# Side-chain replacements in a nanobody designed against a Bacillales acetyltransferase

The starting design was a 124-residue nanobody modelled against an acetyltransferase from Bacillales. All structures and binding outcomes here were computed rather than measured.

Target sequence: MSGRSLFQKYNIILRIFELTSKLIPKFVFNLFWFICDNSESKPCLLLRYLYLKKYIKNCGENIFIGKGVVLKNSRKLSIGSNVSIHAYSYVDAIGGITIGDNVSIANHTSLISFEHTWENTEIPIKYNNTKKGSIKVSDDVWIGCGCRILSNVTIHERCIVAAGAVLNKDTKSNTLMGGVPARDLKQI

Starting nanobody, numbered sequentially along the chain: QVQLQESGGGLVQAGESLRLSCAASGGTSSIFSMGWFRQAPGKEREFVASIKWSSGRTYAMDFVKGRFTISRDNSKNTLYLQMNSLKPEDTAVYYCAASTSALRLRTPGIVDYWGQGTQVTVSS

Co-folded model of the target and the binder:
Amino acid sequence: MSGRSLFQKYNIILRIFELTSKLIPKFVFNLFWFICDNSESKPCLLLRYLYLKKYIKNCGENIFIGKGVVLKNSRKLSIGSNVSIHAYSYVDAIGGITIGDNVSIANHTSLISFEHTWENTEIPIKYNNTKKGSIKVSDDVWIGCGCRILSNVTIHERCIVAAGAVLNKDTKSNTLMGGVPARDLKQI
Amino acid sequence: QVQLQESGGGLVQAGESLRLSCAASGGTSSIFSMGWFRQAPGKEREFVASIKWSSGRTYAMDFVKGRFTISRDNSKNTLYLQMNSLKPEDTAVYYCAASTSALRLRTPGIVDYWGQGTQVTVSS
Repeated sequence: MSGRSLFQKYNIILRIFELTSKLIPKFVFNLFWFICDNSESKPCLLLRYLYLKKYIKNCGENIFIGKGVVLKNSRKLSIGSNVSIHAYSYVDAIGGITIGDNVSIANHTSLISFEHTWENTEIPIKYNNTKKGSIKVSDDVWIGCGCRILSNVTIHERCIVAAGAVLNKDTKSNTLMGGVPARDLKQI
Repeated sequence: QVQLQESGGGLVQAGESLRLSCAASGGTSSIFSMGWFRQAPGKEREFVASIKWSSGRTYAMDFVKGRFTISRDNSKNTLYLQMNSLKPEDTAVYYCAASTSALRLRTPGIVDYWGQGTQVTVSS
């Protein structure tokens, strides 16, 4: 059997899994996710990919979701193609998150599309209103481990966010960002 | 509240050129991508070309490569489509589209704002 024939069979099998996953209730998917949460075996990676295909707003192809990744408000999350989100990252899309193509998000990174406000001084901060703000990650982006990507941030095309950075502002294109708070470190 | 206003459509002979413009106004700072779709009579709206606004990176369908060029002028918030070597098959209503999504603009489903459309008619 030729390599092209094997590739065509693999794509057909994947599409069959995608179609049959439409029959699975969400609580069963959640149980399977819980079972798979400590594993990066091929079946567990496939399960997380099928979950994305069914439950996020827009889903591309060739997506890796590592173990222990938390996805909240997934109906407002869109992910393009050739994307990896590595172990123990935290993605809350309540304000809308879009991730383009060829993006890698290293382990323990948070994308948080909201913030608390503190404008009402008569009540504790925890009871003040939250403010949603979208996060947009363009194509060809590498986000280092342990980063915090805050609300209302756009990461433009061909950027690197150095490990441990807290990014609270938009990037330019073709830029290495780093630090707390993050700043432009060099053109790349 | 973003508003898109197309111009430049019309009737031309096969082999001629036409340049479409789309001026964006309103809350344009939220626009991530802009592009062109077209709809021939009795057909579904189809993607033609798009551009990522900040980087200028472009995407186009194969059926227009070499003939159509998408470009932008950031200072005027204006999108252009230069259409060369026009064919009768290019006859359609051309729509300007804008998206606030980081996804590549290729389908109507991720379009947030549409223009009203401009008619392009190519006679043989």

The binder used all three CDR loops. In CDR1, Phe32 rested against target Lys136, Ser138 and Thr154. In CDR2, Lys52 and Tyr59 engaged target Asp139, Ser54 met His156, and Ser55 and Arg57 engaged Glu157. In CDR3, Thr100 and Ala102 made backbone hydrogen bonds to target Lys136 and Thr98, respectively, Leu103 lay against Asn58, Ser78 and Ile79, and Arg104 paired with Asp101. Each trial was built on and compared with the baseline, the best design so far.

Trial 1. Changing alanine 102 to aspartate seemed to hurt predicted binding badly. Ala102 had nestled against target Thr98 and Lys136, whereas the variant could not be placed reliably. A larger, charged side chain probably fitted poorly there, even with a lysine nearby.

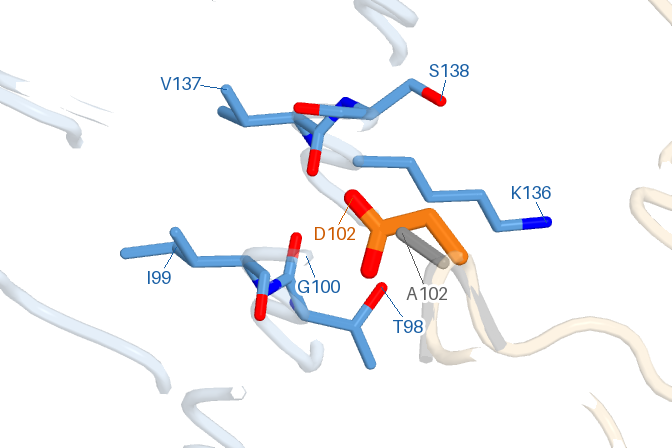
Alanine 102 to aspartate, overlaid on the baseline pose near target Thr98 and Lys136, with the old side chain gray, the new orange and target residues blue. These views use one predicted model apiece and draw its polar contacts as dashes; the text counts only contacts that most of the models share.

Trial 2. Replacing lysine 52 with threonine, serine 54 with tyrosine and arginine 57 with leucine greatly impaired predicted binding. No dependable pose emerged. Losing the positive partners of target Asp139 and Glu157 was a plausible cause, although the replacements were not tested separately.

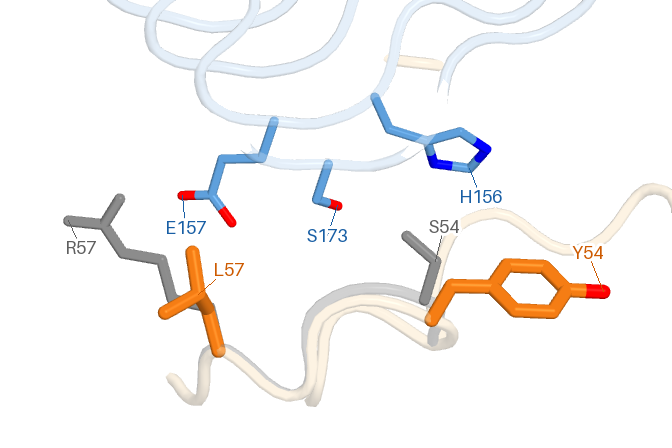
Serine 54 to tyrosine and arginine 57 to leucine, overlaid on the baseline pose near target His156 and Glu157.

Trial 3. For the serine 54 to arginine variant, predicted affinity held roughly steady. Arginine kept the contacts with target His156, adding a hydrogen bond to Ser173 and a salt bridge to Glu157. Binder Tyr59 and Ala102 lost their hydrogen bonds, perhaps offsetting those gains. The baseline stayed unchanged.

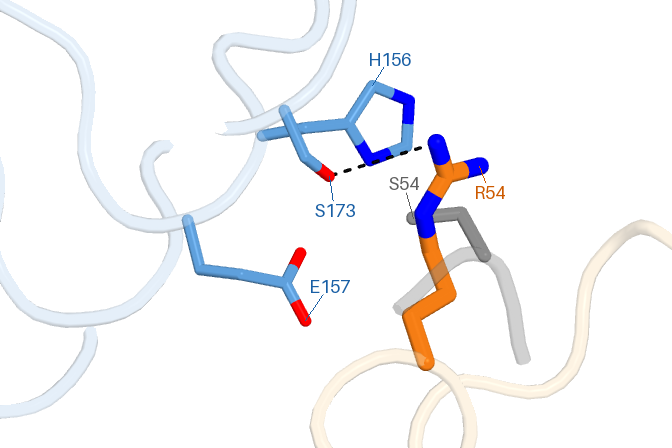
Serine 54 to arginine, with target His156, Glu157 and Ser173.

Trial 4. Carrying phenylalanine 32 to leucine, serine 54 to arginine and threonine 100 to aspartate, the binder was predicted to bind better than the baseline. Leu32 retained contact only with target Lys136, Arg54 bonded to His156, and Asp100 kept the backbone bond to Lys136, while binder Tyr59 lost its bond to Asp139. Aspartate may have complemented the lysine's charge, but no salt bridge appeared and no single replacement could be credited. All three entered the baseline.

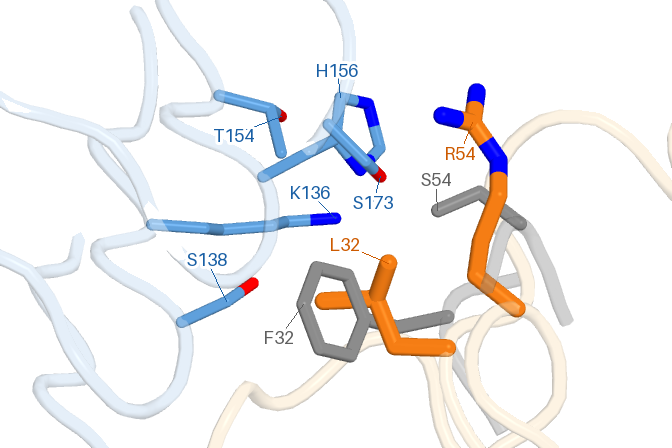
Phenylalanine 32 to leucine and serine 54 to arginine, with target Lys136, Ser138, Thr154 and His156.

Trial 5. The verdict on leucine 32 to tyrosine, aspartate 100 to glutamate and serine 101 to glycine was a much weaker predicted interaction. The first two positions had contacted target Lys136, and binder Ser101 had leaned on Thr98. With the new pose uncertain, the effects of extra bulk and extra flexibility could not be separated.

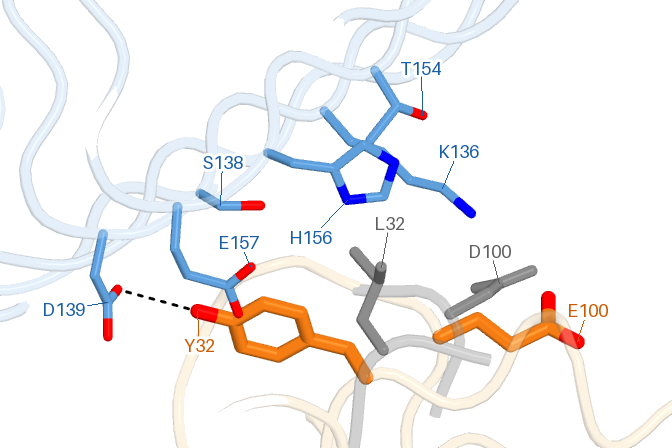
Leucine 32 to tyrosine and aspartate 100 to glutamate, with target Lys136, Ser138 and Thr154.

Trial 6. Changing alanine 102 to lysine, leucine 103 to serine and arginine 104 to lysine brought a large loss in predicted complex formation. No reliable pose remained. The old residues had spanned target Thr98, the patch around Ile79, and Asp101. Crowding at binder position 102, as suspected in trial 1, and lost nonpolar packing at 103 were both plausible.

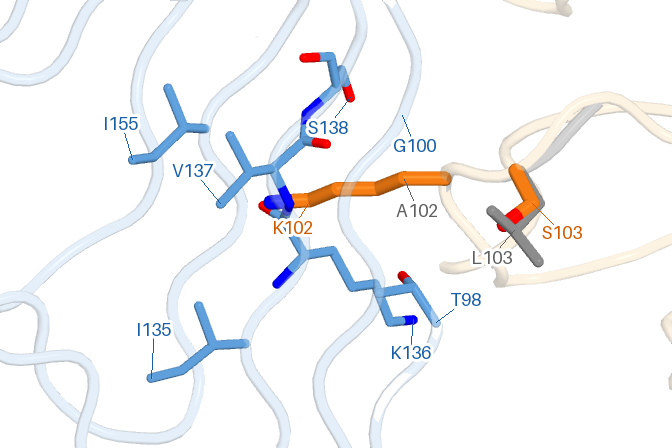
Alanine 102 to lysine and leucine 103 to serine, overlaid on the baseline pose near target Thr98, Gly100 and Lys136.

Trial 7. Changing leucine 32 to isoleucine, serine 55 to aspartate and arginine 57 to lysine appeared very damaging to modelled binding. The variant's placement was uncertain. Ser55 had hydrogen-bonded to target Glu157, so aspartate may have introduced repulsion, though either accompanying replacement could have contributed.

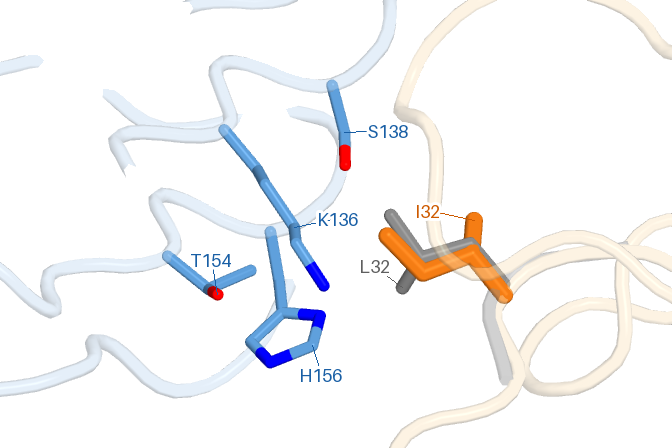
Leucine 32 to isoleucine, with target Lys136, Ser138, Thr154 and His156.

Trial 8. Serine 101 to glycine was informative because, on its own, it severely impaired predicted binding. Serine had rested on target Thr98, and the variant lacked a trustworthy pose. Glycine removes the side chain and frees the backbone, which may have loosened CDR3. This replacement could have accounted for trial 5 by itself.

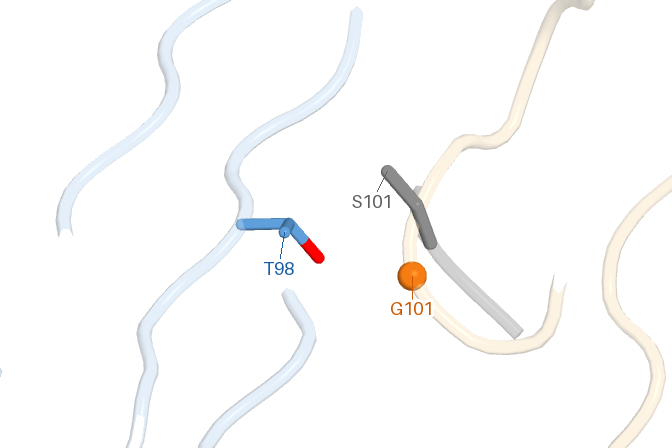
Serine 101 to glycine, overlaid on the baseline pose beside target Thr98.

Trial 9. With glycine 109 changed to glutamate, computed affinity stayed about level. Neither residue made lasting contact with the target, which probably explained the tolerance. Glycine was retained.

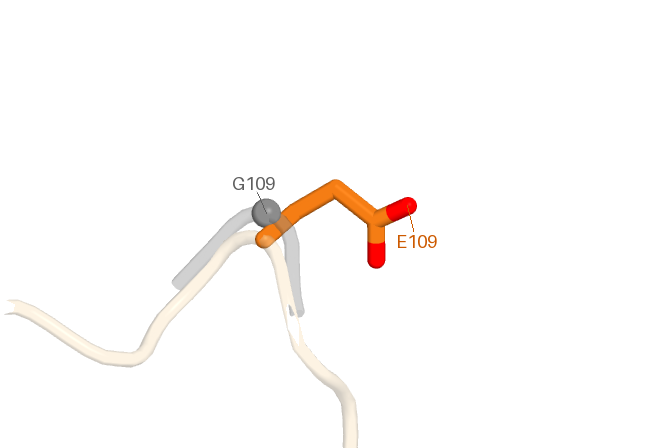
Glycine 109 to glutamate, with no target residue close enough to draw.

Trial 10. Carrying aspartate 100 to serine, leucine 103 to asparagine and isoleucine 110 to glutamine, the binder was predicted to bind far worse. Its position could not be established. Ile110 had only grazed target Asn58, whereas Leu103 had covered Asn58, Ser78 and Ile79. As in trial 6, a polar residue at binder position 103 was a suspect, but was not isolated.

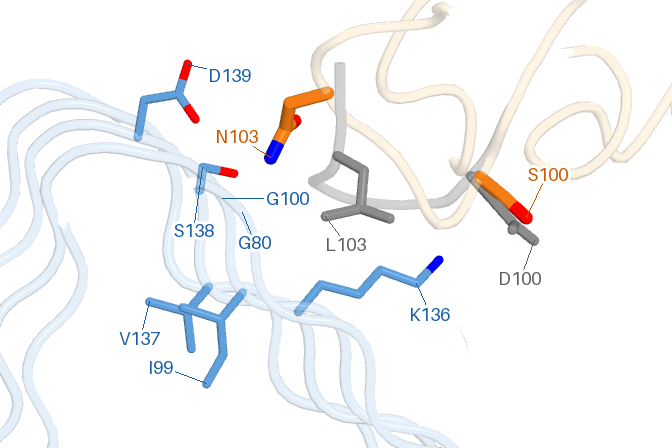
Leucine 103 to asparagine and aspartate 100 to serine, overlaid on the baseline pose near target Gly80, Ile99 and Lys136.

Trial 11. For arginine 106 to threonine, the short answer was better predicted binding. Neither side chain touched the target consistently, but binder Arg104 now packed against target Asp101 as well as forming its salt bridge. The benefit was probably indirect, perhaps through a shift in the loop. Thr106 joined the baseline.

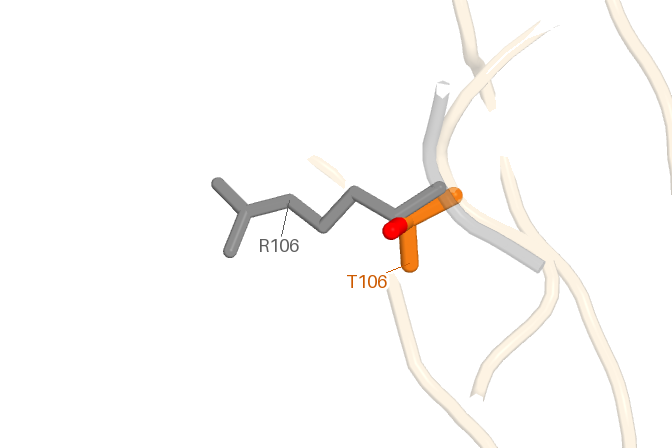
Arginine 106 to threonine, with no target residue within drawing range.

Trial 12. Arginine 104 to histidine caused a large drop in predicted binding. A hydrogen bond to target Asp101 replaced the salt bridge and packing, and new contact between binder Asp100 and target Lys136 did not compensate. Shorter and mostly neutral, histidine was likely a poorer partner for the carboxylate.

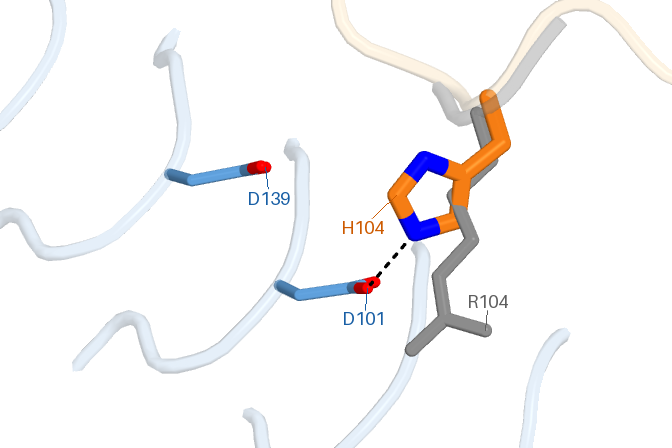
Arginine 104 to histidine, with target Asp101 and Asp139.

Trial 13. Changing serine 55 to glutamate, tyrosine 59 to leucine and isoleucine 110 to valine seemed to hurt predicted binding. Glu55 gained hydrogen bonds to target Ser173 and the Glu157 backbone, but brought its charge close to that of Glu157. Leu59 lost tyrosine's faint contacts, and Val110 still brushed target Asn58. Repulsion may have outweighed the gains, which included a restored salt bridge from binder Arg57 to Glu157.

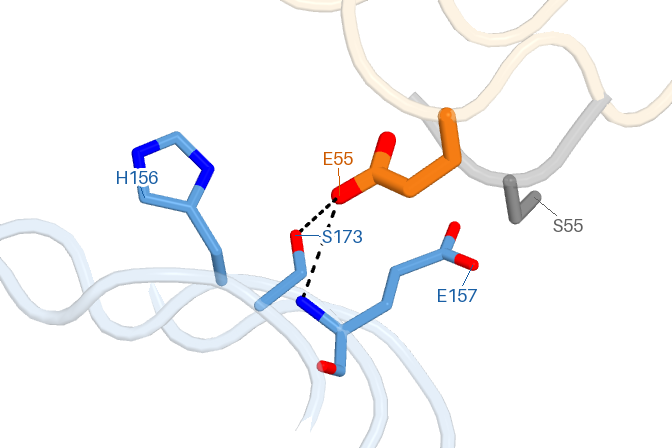
Serine 55 to glutamate, with target His156, Glu157 and Ser173.

Trial 14. Replacing leucine 32 with glutamine, arginine 54 with glutamine and serine 101 with threonine strongly impaired predicted binding. Gln32 only skimmed target Lys136 and its neighbors, and binder Arg104 lost its packing on Asp101. However, Gln54 preserved the His156 contacts and Thr101 rested on target Thr98, so the contacts only partly explained the size of the loss.

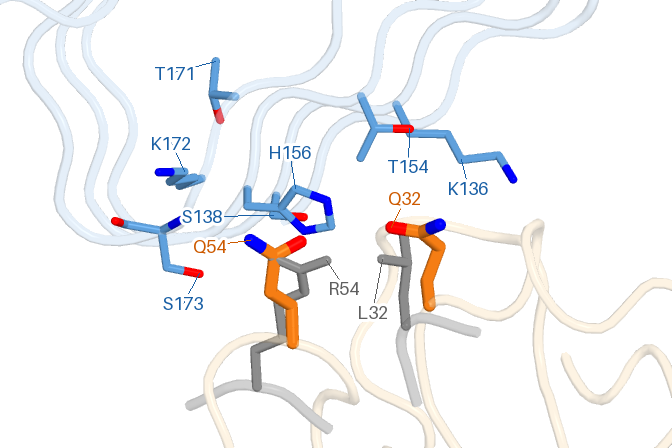
Arginine 54 and leucine 32, each changed to glutamine, with target Lys136, Thr154 and His156.

Trial 15. For the variant with arginine 54 to leucine, aspartate 100 to proline and arginine 104 to lysine, predicted affinity declined sharply. Leu54 touched target His156 without hydrogen bonding, Pro100 kept the backbone bond to Lys136, and Lys104 kept the Asp101 salt bridge but not the packing. These losses may have added up.

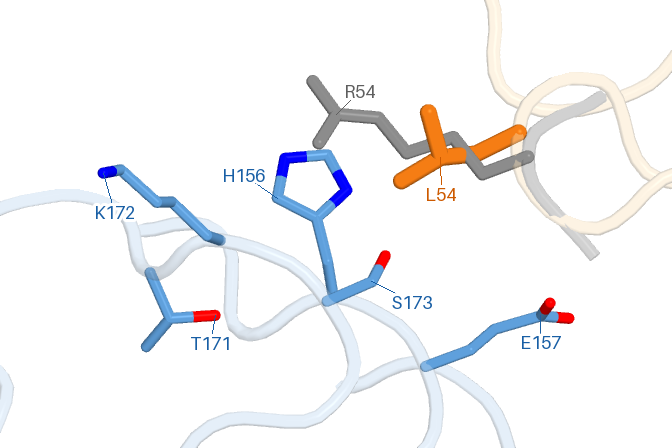
Arginine 54 to leucine, with target His156, Glu157 and Ser173.

The best design overall came from trial 11 and carried Leu32, Arg54, Asp100 and Thr106. Its interface was modelled with confidence, and it was predicted to bind far better than the starting design.

Final sequence: QVQLQESGGGLVQAGESLRLSCAASGGTSSILSMGWFRQAPGKEREFVASIKWRSGRTYAMDFVKGRFTISRDNSKNTLYLQMNSLKPEDTAVYYCAASDSALRLTTPGIVDYWGQGTQVTVSS

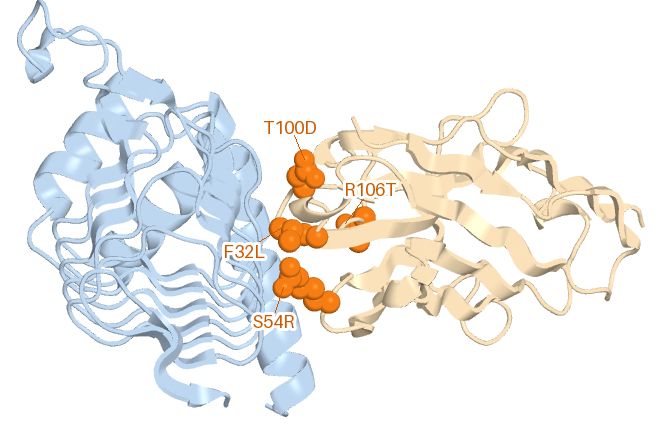
The final complex, with the target pale blue, the binder pale orange and side chains that differ from the start as orange spheres.

Against this target, the predictions favored a CDR3 with aspartate at 100 bonding through the backbone to target Lys136, serine at 101 and a small alanine at 102 beside Thr98, leucine at 103 over Asn58, Ser78 and Ile79, and arginine at 104 against Asp101. Threonine was preferred to arginine at 106, away from the interface. Outside CDR3, the favored arrangement had binder Leu32 on target Lys136, Lys52 paired with Asp139, and Arg54 hydrogen-bonded to His156.

The predictions argued most directly against glycine at binder position 101, aspartate at 102 and histidine at 104. Combined replacements also suggested avoiding polar residues at 103, acidic residues at 55 near target Glu157, and the loss of CDR2's positive charges.